Mutating a nanobody against a putative viral peptidase

An isoleucine on a target loop sits at the heart of this site, with the nanobody's CDR2 gathered around it. The target is a putative peptidase from a viral metagenome. All structures and outcomes here come from a structural model: plausible predictions that no experiment has checked.

Target sequence: MSLKREEFACKGKDCCGGQVILDSIFFAMLSRARVMADVPFVINSGYRCPKHNFKEGSTSLNHVSGRAADIKAEDNYTRGRILFGLYRTGFTRVGISKEKGFIHCDTMDEMESCWLY

Starting nanobody: EVQLVESGGGLVQAGGSLRLSCVASGITLSDYYNAWYRQPPGNERDWVATIALDQTAYADSVKGRFTVSRDNAKNTLYLQMNSLEPEDTATYYCWDDKAQIWGQGTLVTVSS

The predicted pose of the binder on its target:
Amino acid sequence: MSLKREEFACKGKDCCGGQVILDSIFFAMLSRARVMADVPFVINSGYRCPKHNFKEGSTSLNHVSGRAADIKAEDNYTRGRILFGLYRTGFTRVGISKEKGFIHCDTMDEMESCWLY
Amino acid sequence: EVQLVESGGGLVQAGGSLRLSCVASGITLSDYYNAWYRQPPGNERDWVATIALDQTAYADSVKGRFTVSRDNAKNTLYLQMNSLEPEDTATYYCWDDKAQIWGQGTLVTVSS
Repeated sequence: MSLKREEFACKGKDCCGGQVILDSIFFAMLSRARVMADVPFVINSGYRCPKHNFKEGSTSLNHVSGRAADIKAEDNYTRGRILFGLYRTGFTRVGISKEKGFIHCDTMDEMESCWLY
Repeated sequence: EVQLVESGGGLVQAGGSLRLSCVASGITLSDYYNAWYRQPPGNERDWVATIALDQTAYADSVKGRFTVSRDNAKNTLYLQMNSLEPEDTATYYCWDDKAQIWGQGTLVTVSS
């Protein structure tokens, strides 16, 4: 099932009304990653407007820039398939939260990294 | 050396319009992410509008009234503010994501 732009809309309340900024290169890469992974990508967080991002306590601009997503990953198999898809399509920036059950990826112009939350 | 300078603020009657400008020097405005924020008197700085490549987003309070745009040839970010309300009174700041810098601000006062 292909990813849709609407799945990346800001999920904050009383901020921007569910608007979305989504980089077309990031979206194309993530869509390819989903095909390679061959598992559903549930987008827990895509674009965050600055108001919502601030209320979440984040100082990072990854999601504000429309070049990042947090993908639900609550079991070992799903986590492994998502990571495979991400790396095969060229993602070099990946964050893993075992505790909160998600994988973060972004195409920010920053150092390659895989980090744990 | 790196500066963002806002201009175009002033006193305007409710229902009026203003166009703010933010000129960058010492840096090329990001070709990706720039934003306008505002700080009402006695309050925190609050997000107004973003322009990222060819996409824009607006805070609910200004949607339909404000338009952000960018002229790369002039290295300038704009905010067109229409149908101004007294609640729009604030110091307006521009932001550049790449340099992570603010301008000095321009005051907009909307009288009823």

Numbering is sequential along each chain, with no antibody scheme. Initially, binder T50, A52, Q55 and A57 surround that isoleucine, I21, while framework W47 and D60 meet the target's cysteines. Each trial mutates the baseline, the best nanobody so far. Mutations come in pairs, so neither partner can take sole credit or blame.

Trial 1. A52Y and T56M change CDR2, where A52 rests on target I21 and T56 grazes Q19 and I21. The modelled interaction gets weaker, so the baseline stands. Y52 keeps I21 and hydrogen-bonds to target D23, while M56 remains peripheral. The added bond may not repay the cost of fitting a ring there.

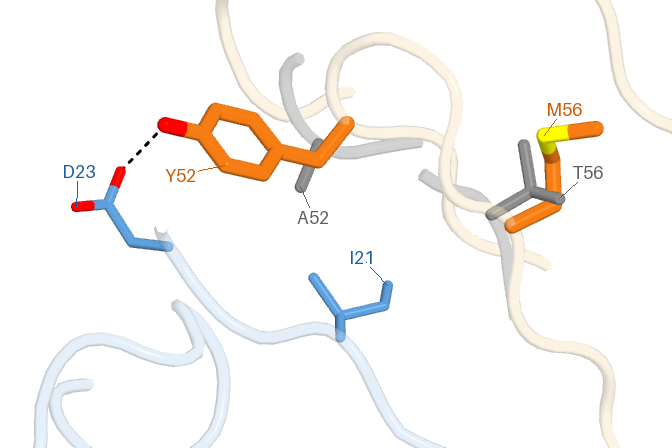
A52Y and T56M near target I21 and D23, with old side chains gray, new ones orange and target residues blue. Here and below, any dashes link polar atoms that lie close in one sampled model; a bond that most other predictions lack is treated as absent in the text.

Trial 2. Q55L and Y58S also alter CDR2. Q55 packs against target I21 and L22 and hydrogen-bonds to R5 and the L22 backbone; Y58 bonds to Q19 through its own backbone. The predicted effect is strongly negative, and both are dropped. The model finds no reliable placement, perhaps because leucine cannot supply glutamine's hydrogen bonds.

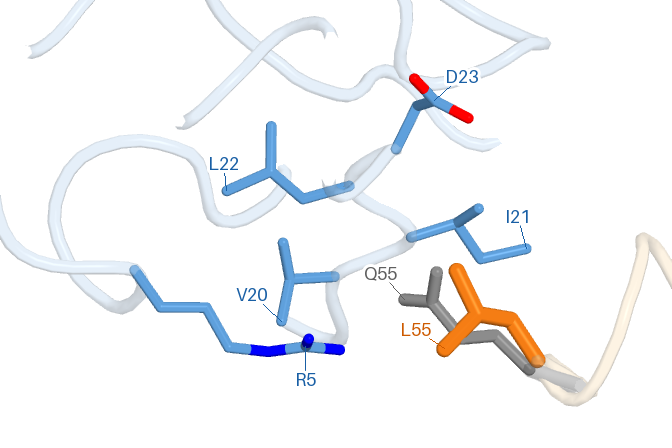
Q55L, overlaid on the earlier design's pose, near target R5, I21 and L22.

Trial 3. Y32N replaces a CDR1 ring lying against target R67, and Y58D changes the residue bonded to Q19. The pair is predicted to destabilize the complex greatly and is discarded. The nanobody docks differently, with N32 lacking a steady partner and D58 just brushing target K51. Small polar side chains may support the original pose poorly.

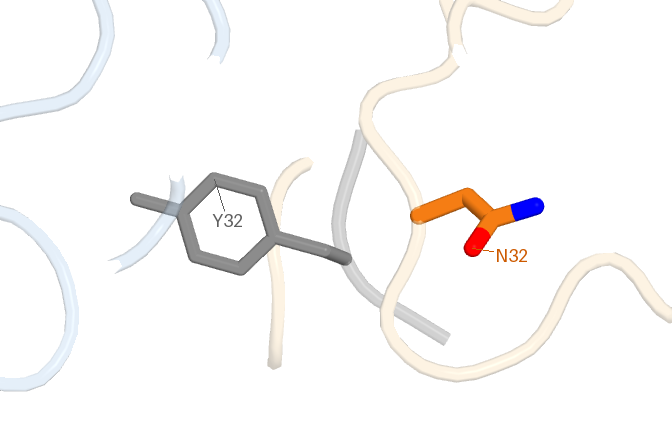
Y32N, with the old binder overlaid on the new pose and no target residue close enough to draw.

Trial 4. Y32L changes the ring on target R67, while L53Q replaces a CDR2 leucine that skims D23. The modelled interaction gets stronger, and this variant becomes the baseline. L32 only grazes R67, but Q53 hydrogen-bonds to D23. An amide probably suits that acidic neighbor better than a hydrocarbon does.

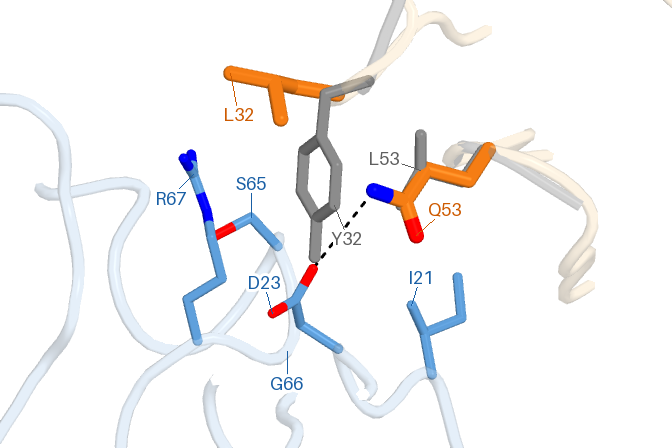
Y32L and L53Q near target D23, S65 and R67.

Trial 5. T50H replaces a threonine on target I21, and D97G removes a CDR3 acid at the fringe of L61 and R67. The predicted effect is positive, and both carry forward. H50 retains I21, reaches target P50 and V64, and packs against and hydrogen-bonds to Y47; G97 hardly touches L61. Histidine plausibly fills space while satisfying a polar group.

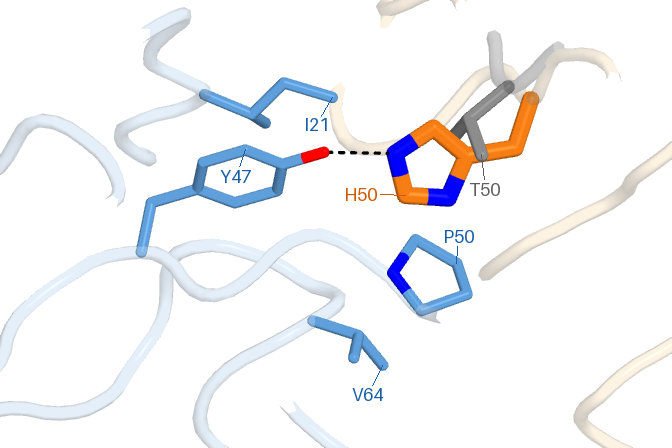
T50H among target I21, Y47, P50 and V64.

Trial 6. L32I and A52F alter residues that both now touch target S65, with A52 also on I21. The modelled interaction gets much weaker, leaving the baseline unchanged. F52 reaches I21, D23 and R67, but I32 makes only glancing contact, and binder Q53 loses its packing and its bond to the S65 backbone. The ring may crowd Q53 out.

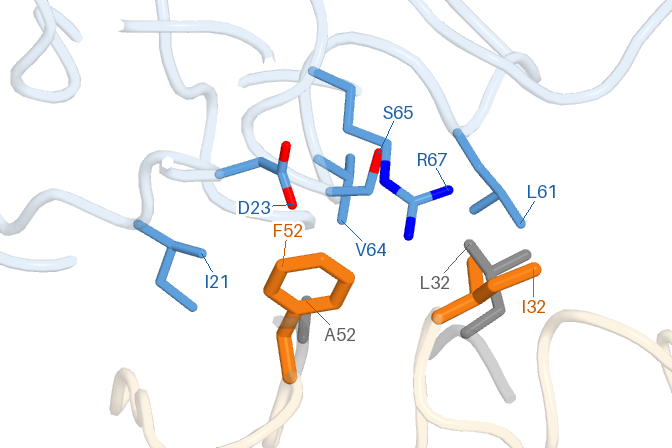
A52F and L32I near target I21, D23, S65 and R67.

Trial 7. Y33L shrinks a CDR1 residue spanning target P50, L61 and V64, and Y58W enlarges the one bonded to Q19. Together they are predicted to stabilize the complex, and both join the baseline. L33 touches only V64, while W58 keeps the backbone bond and adds packing on Q19. Binder L32 gains R67, and Q53 trades the target's S65 backbone for that of S24. The broader indole may help offset the lost contacts.

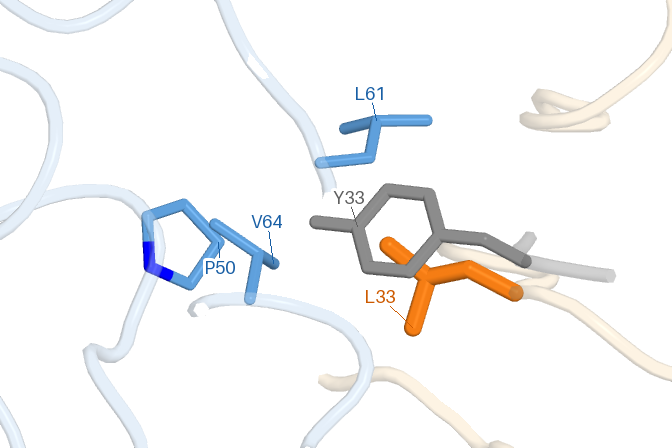
Y33L near target P50, L61 and V64.

Trial 8. L33M changes the leucine on target V64, and T56S trims the threonine skirting Q19 and I21. The predicted effect is about neutral, so neither is adopted. M33 still covers V64 and S56 stays marginal. Both positions seem to tolerate conservative changes, with gains and losses nearby perhaps cancelling.

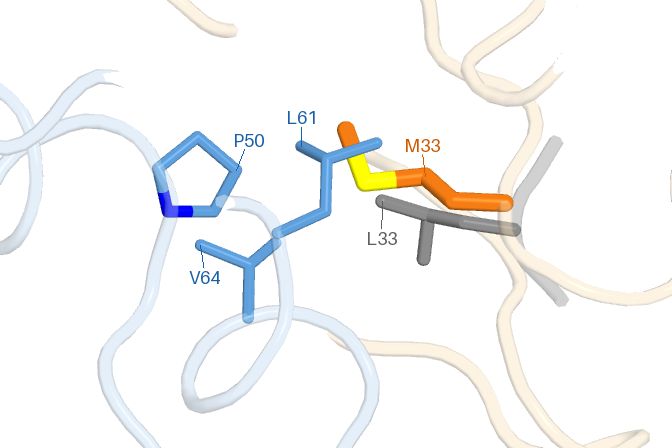
L33M near target P50, L61 and V64.

Trial 9. L32Y and L33Y restore the original CDR1 tyrosines. L32 currently lies against target S65, R67 and M108, and L33 against V64. The reversal is predicted to destabilize the complex, and the leucines stay. Both rings reach L61, but position 32 gives up S65 and R67, and binder Q53 loses the S24 backbone. The paired tyrosines may shift the neighboring loop.

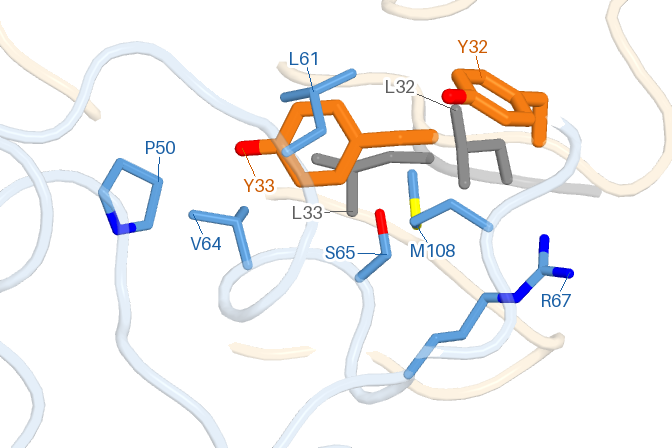
L32Y and L33Y near target L61, V64, S65, R67 and M108.

Trial 10. L32M replaces the leucine on target S65, R67 and M108, and G97P stiffens CDR3 where it brushes L61. The modelled interaction gets weaker; neither is kept. P97 packs against L61, but binder W95 loses that contact and M32 finds no lasting partner. Flexible methionine may settle less readily than leucine.

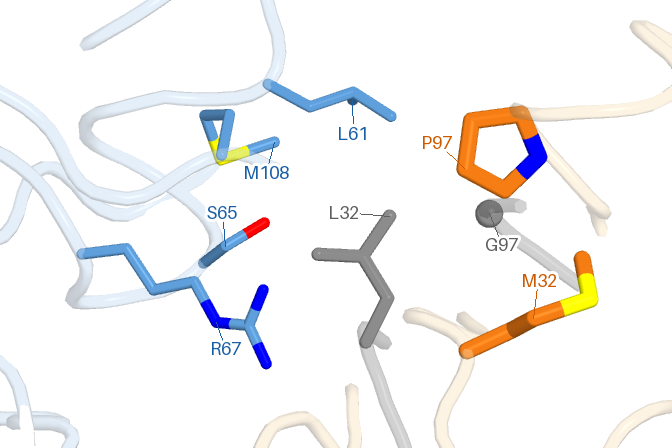
L32M and G97P near target L61, S65, R67 and M108.

Trial 11. L32Q makes the same leucine polar, while A57T enlarges an alanine tucked against target Q19, I21 and Y47. The predicted effect is negative, and the baseline holds. T57 keeps those neighbors and hydrogen-bonds to Y47, but Q32 disengages. Lost packing at position 32 could outweigh the new bond.

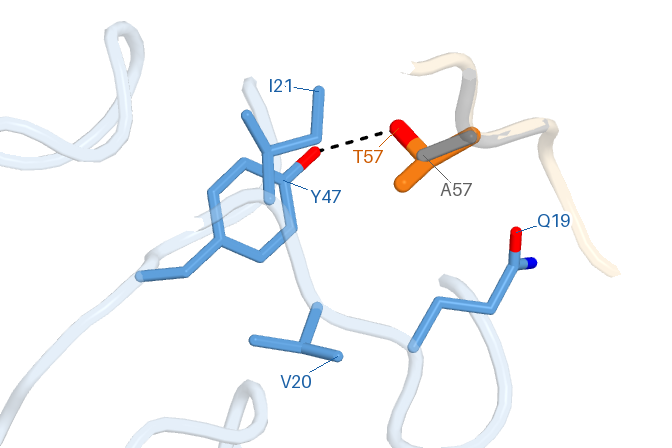
A57T near target Q19, I21 and Y47.

Trial 12. D31T changes a CDR1 residue at the edge of target R67, and A57W puts an indole where alanine meets Q19, I21 and Y47. A large destabilization of the complex is predicted, and the pair is dropped. No dependable pose emerges. Tryptophan is probably too big for this enclosed spot.

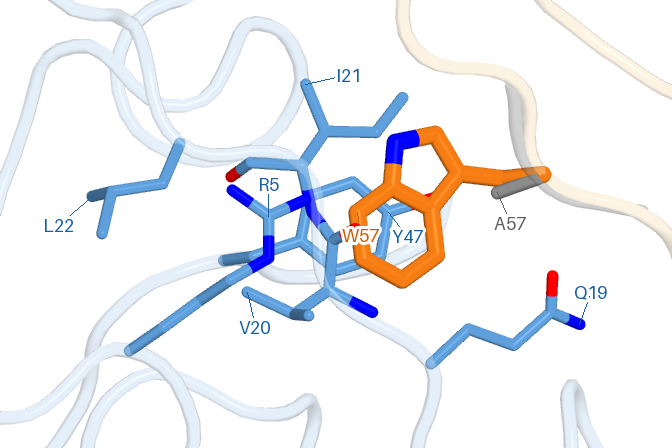
A57W, overlaid on the earlier design's pose, near target Q19, I21 and Y47.

Trial 13. L32Q, at the leucine on target S65, R67 and M108, is now paired with T56V, at the rim of Q19 and I21. The modelled interaction gets weaker, so both are set aside. V56 remains marginal and Q32 again has no steady contact. Two setbacks sharing L32Q suggest that this position prefers nonpolar packing.

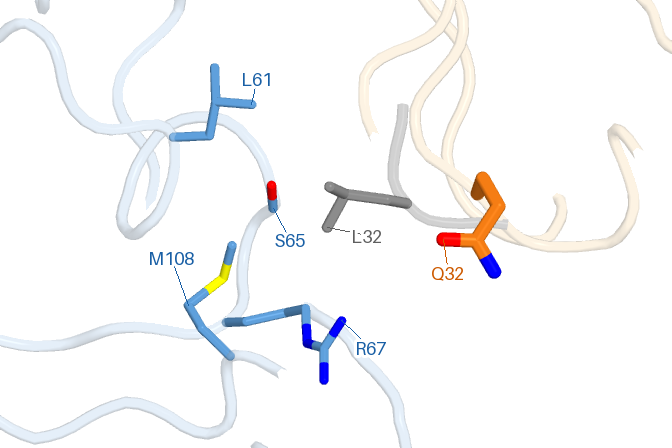
L32Q near target L61, S65, R67 and M108.

Trial 14. H50R replaces the histidine that rests on target P50 and bonds to Y47, while A57S adds a hydroxyl beside Q19, I21 and Y47. The predicted effect is sharply negative, and the baseline remains. The model cannot place this variant with confidence. A long, charged arginine may be hard to bury in this largely nonpolar patch.

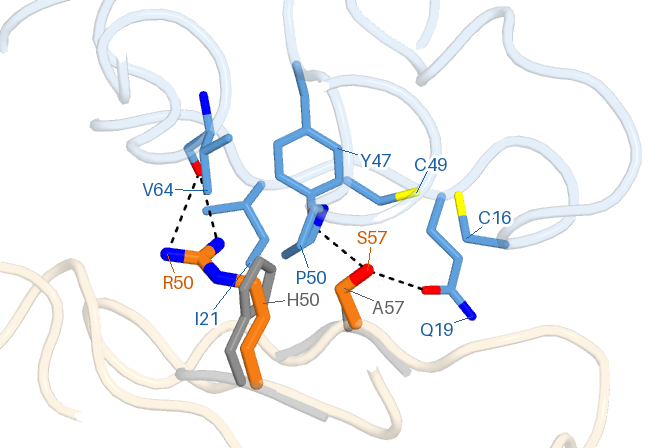
H50R and A57S near target Q19, I21, Y47 and P50.

Trial 15. Q53L and W58Y restore starting residues. Q53 packs against target D23 and hydrogen-bonds to S24, including its backbone; W58 lies on Q19. These reversions are predicted to destabilize the complex and are not retained. L53 touches D23 without the S24 bonds, and Y58 keeps only its backbone bond. Either loss could explain the decline.

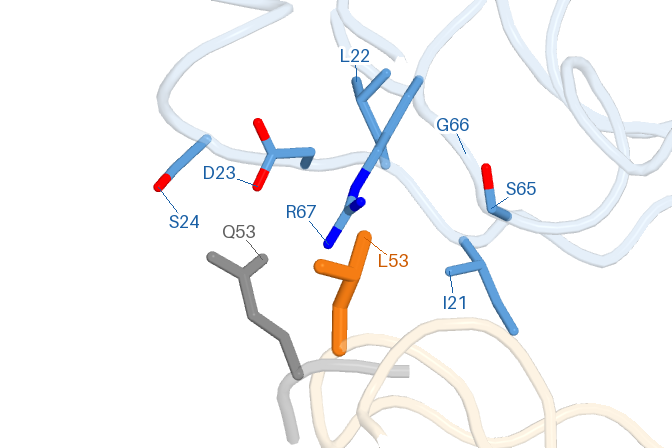
Q53L near target D23, S24 and S65.

Trial 16. L32F and L33I reshape the leucines covering target S65, R67, M108 and V64. The modelled interaction is essentially unchanged, so the baseline stays. F32 exchanges R67 for L61, and I33 adds L61 and S65. This patch apparently accepts more than one hydrophobic arrangement.

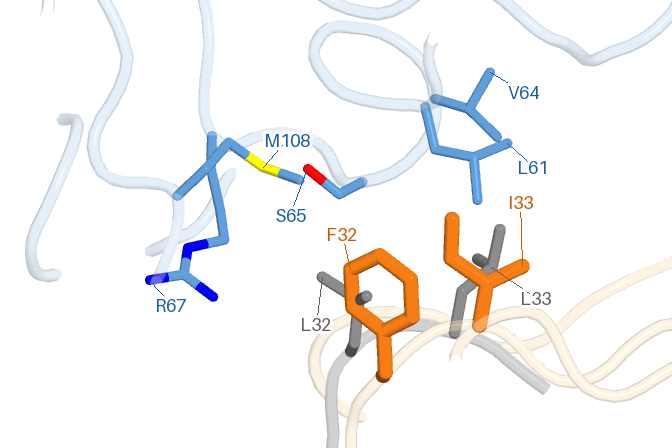
L32F and L33I near target L61, V64, S65, R67 and M108.

The best design overall comes from trial 7 and carries Y32L, Y33L, T50H, L53Q, Y58W and D97G. Its modelled interaction is far stronger than the starting nanobody's, and the interface is confidently predicted.

Final nanobody: EVQLVESGGGLVQAGGSLRLSCVASGITLSDLLNAWYRQPPGNERDWVAHIAQDQTAWADSVKGRFTVSRDNAKNTLYLQMNSLEPEDTATYYCWDGKAQIWGQGTLVTVSS

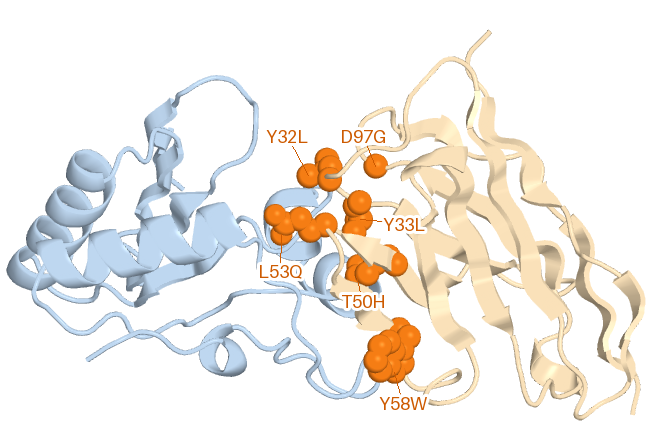
The final complex, with the target pale blue, the binder pale orange and side chains that differ from the start as orange spheres.

The predictions favor a CDR2 that mixes close packing with hydrogen bonds: histidine at 50 against target Y47 and P50, glutamines at 53 and 55 toward S24, R5 and L22, and tryptophan at 58 on Q19. Alanines suit positions 52 and 57, beside target I21. CDR1 does well with leucines at 32 and 33, or with phenylalanine and isoleucine respectively. The framework contributes too, though it goes unmutated here: W47 and D60 meet the target's cysteines, and D46 forms a salt bridge with target K51.

The same predictions argue against rings at binder positions 52 and 57, polar residues at 32, arginine at 50, leucine at 53 or 55, and small polar residues at 58, although each is seen only alongside another mutation. An added contact appears to help only when the surrounding fit survives.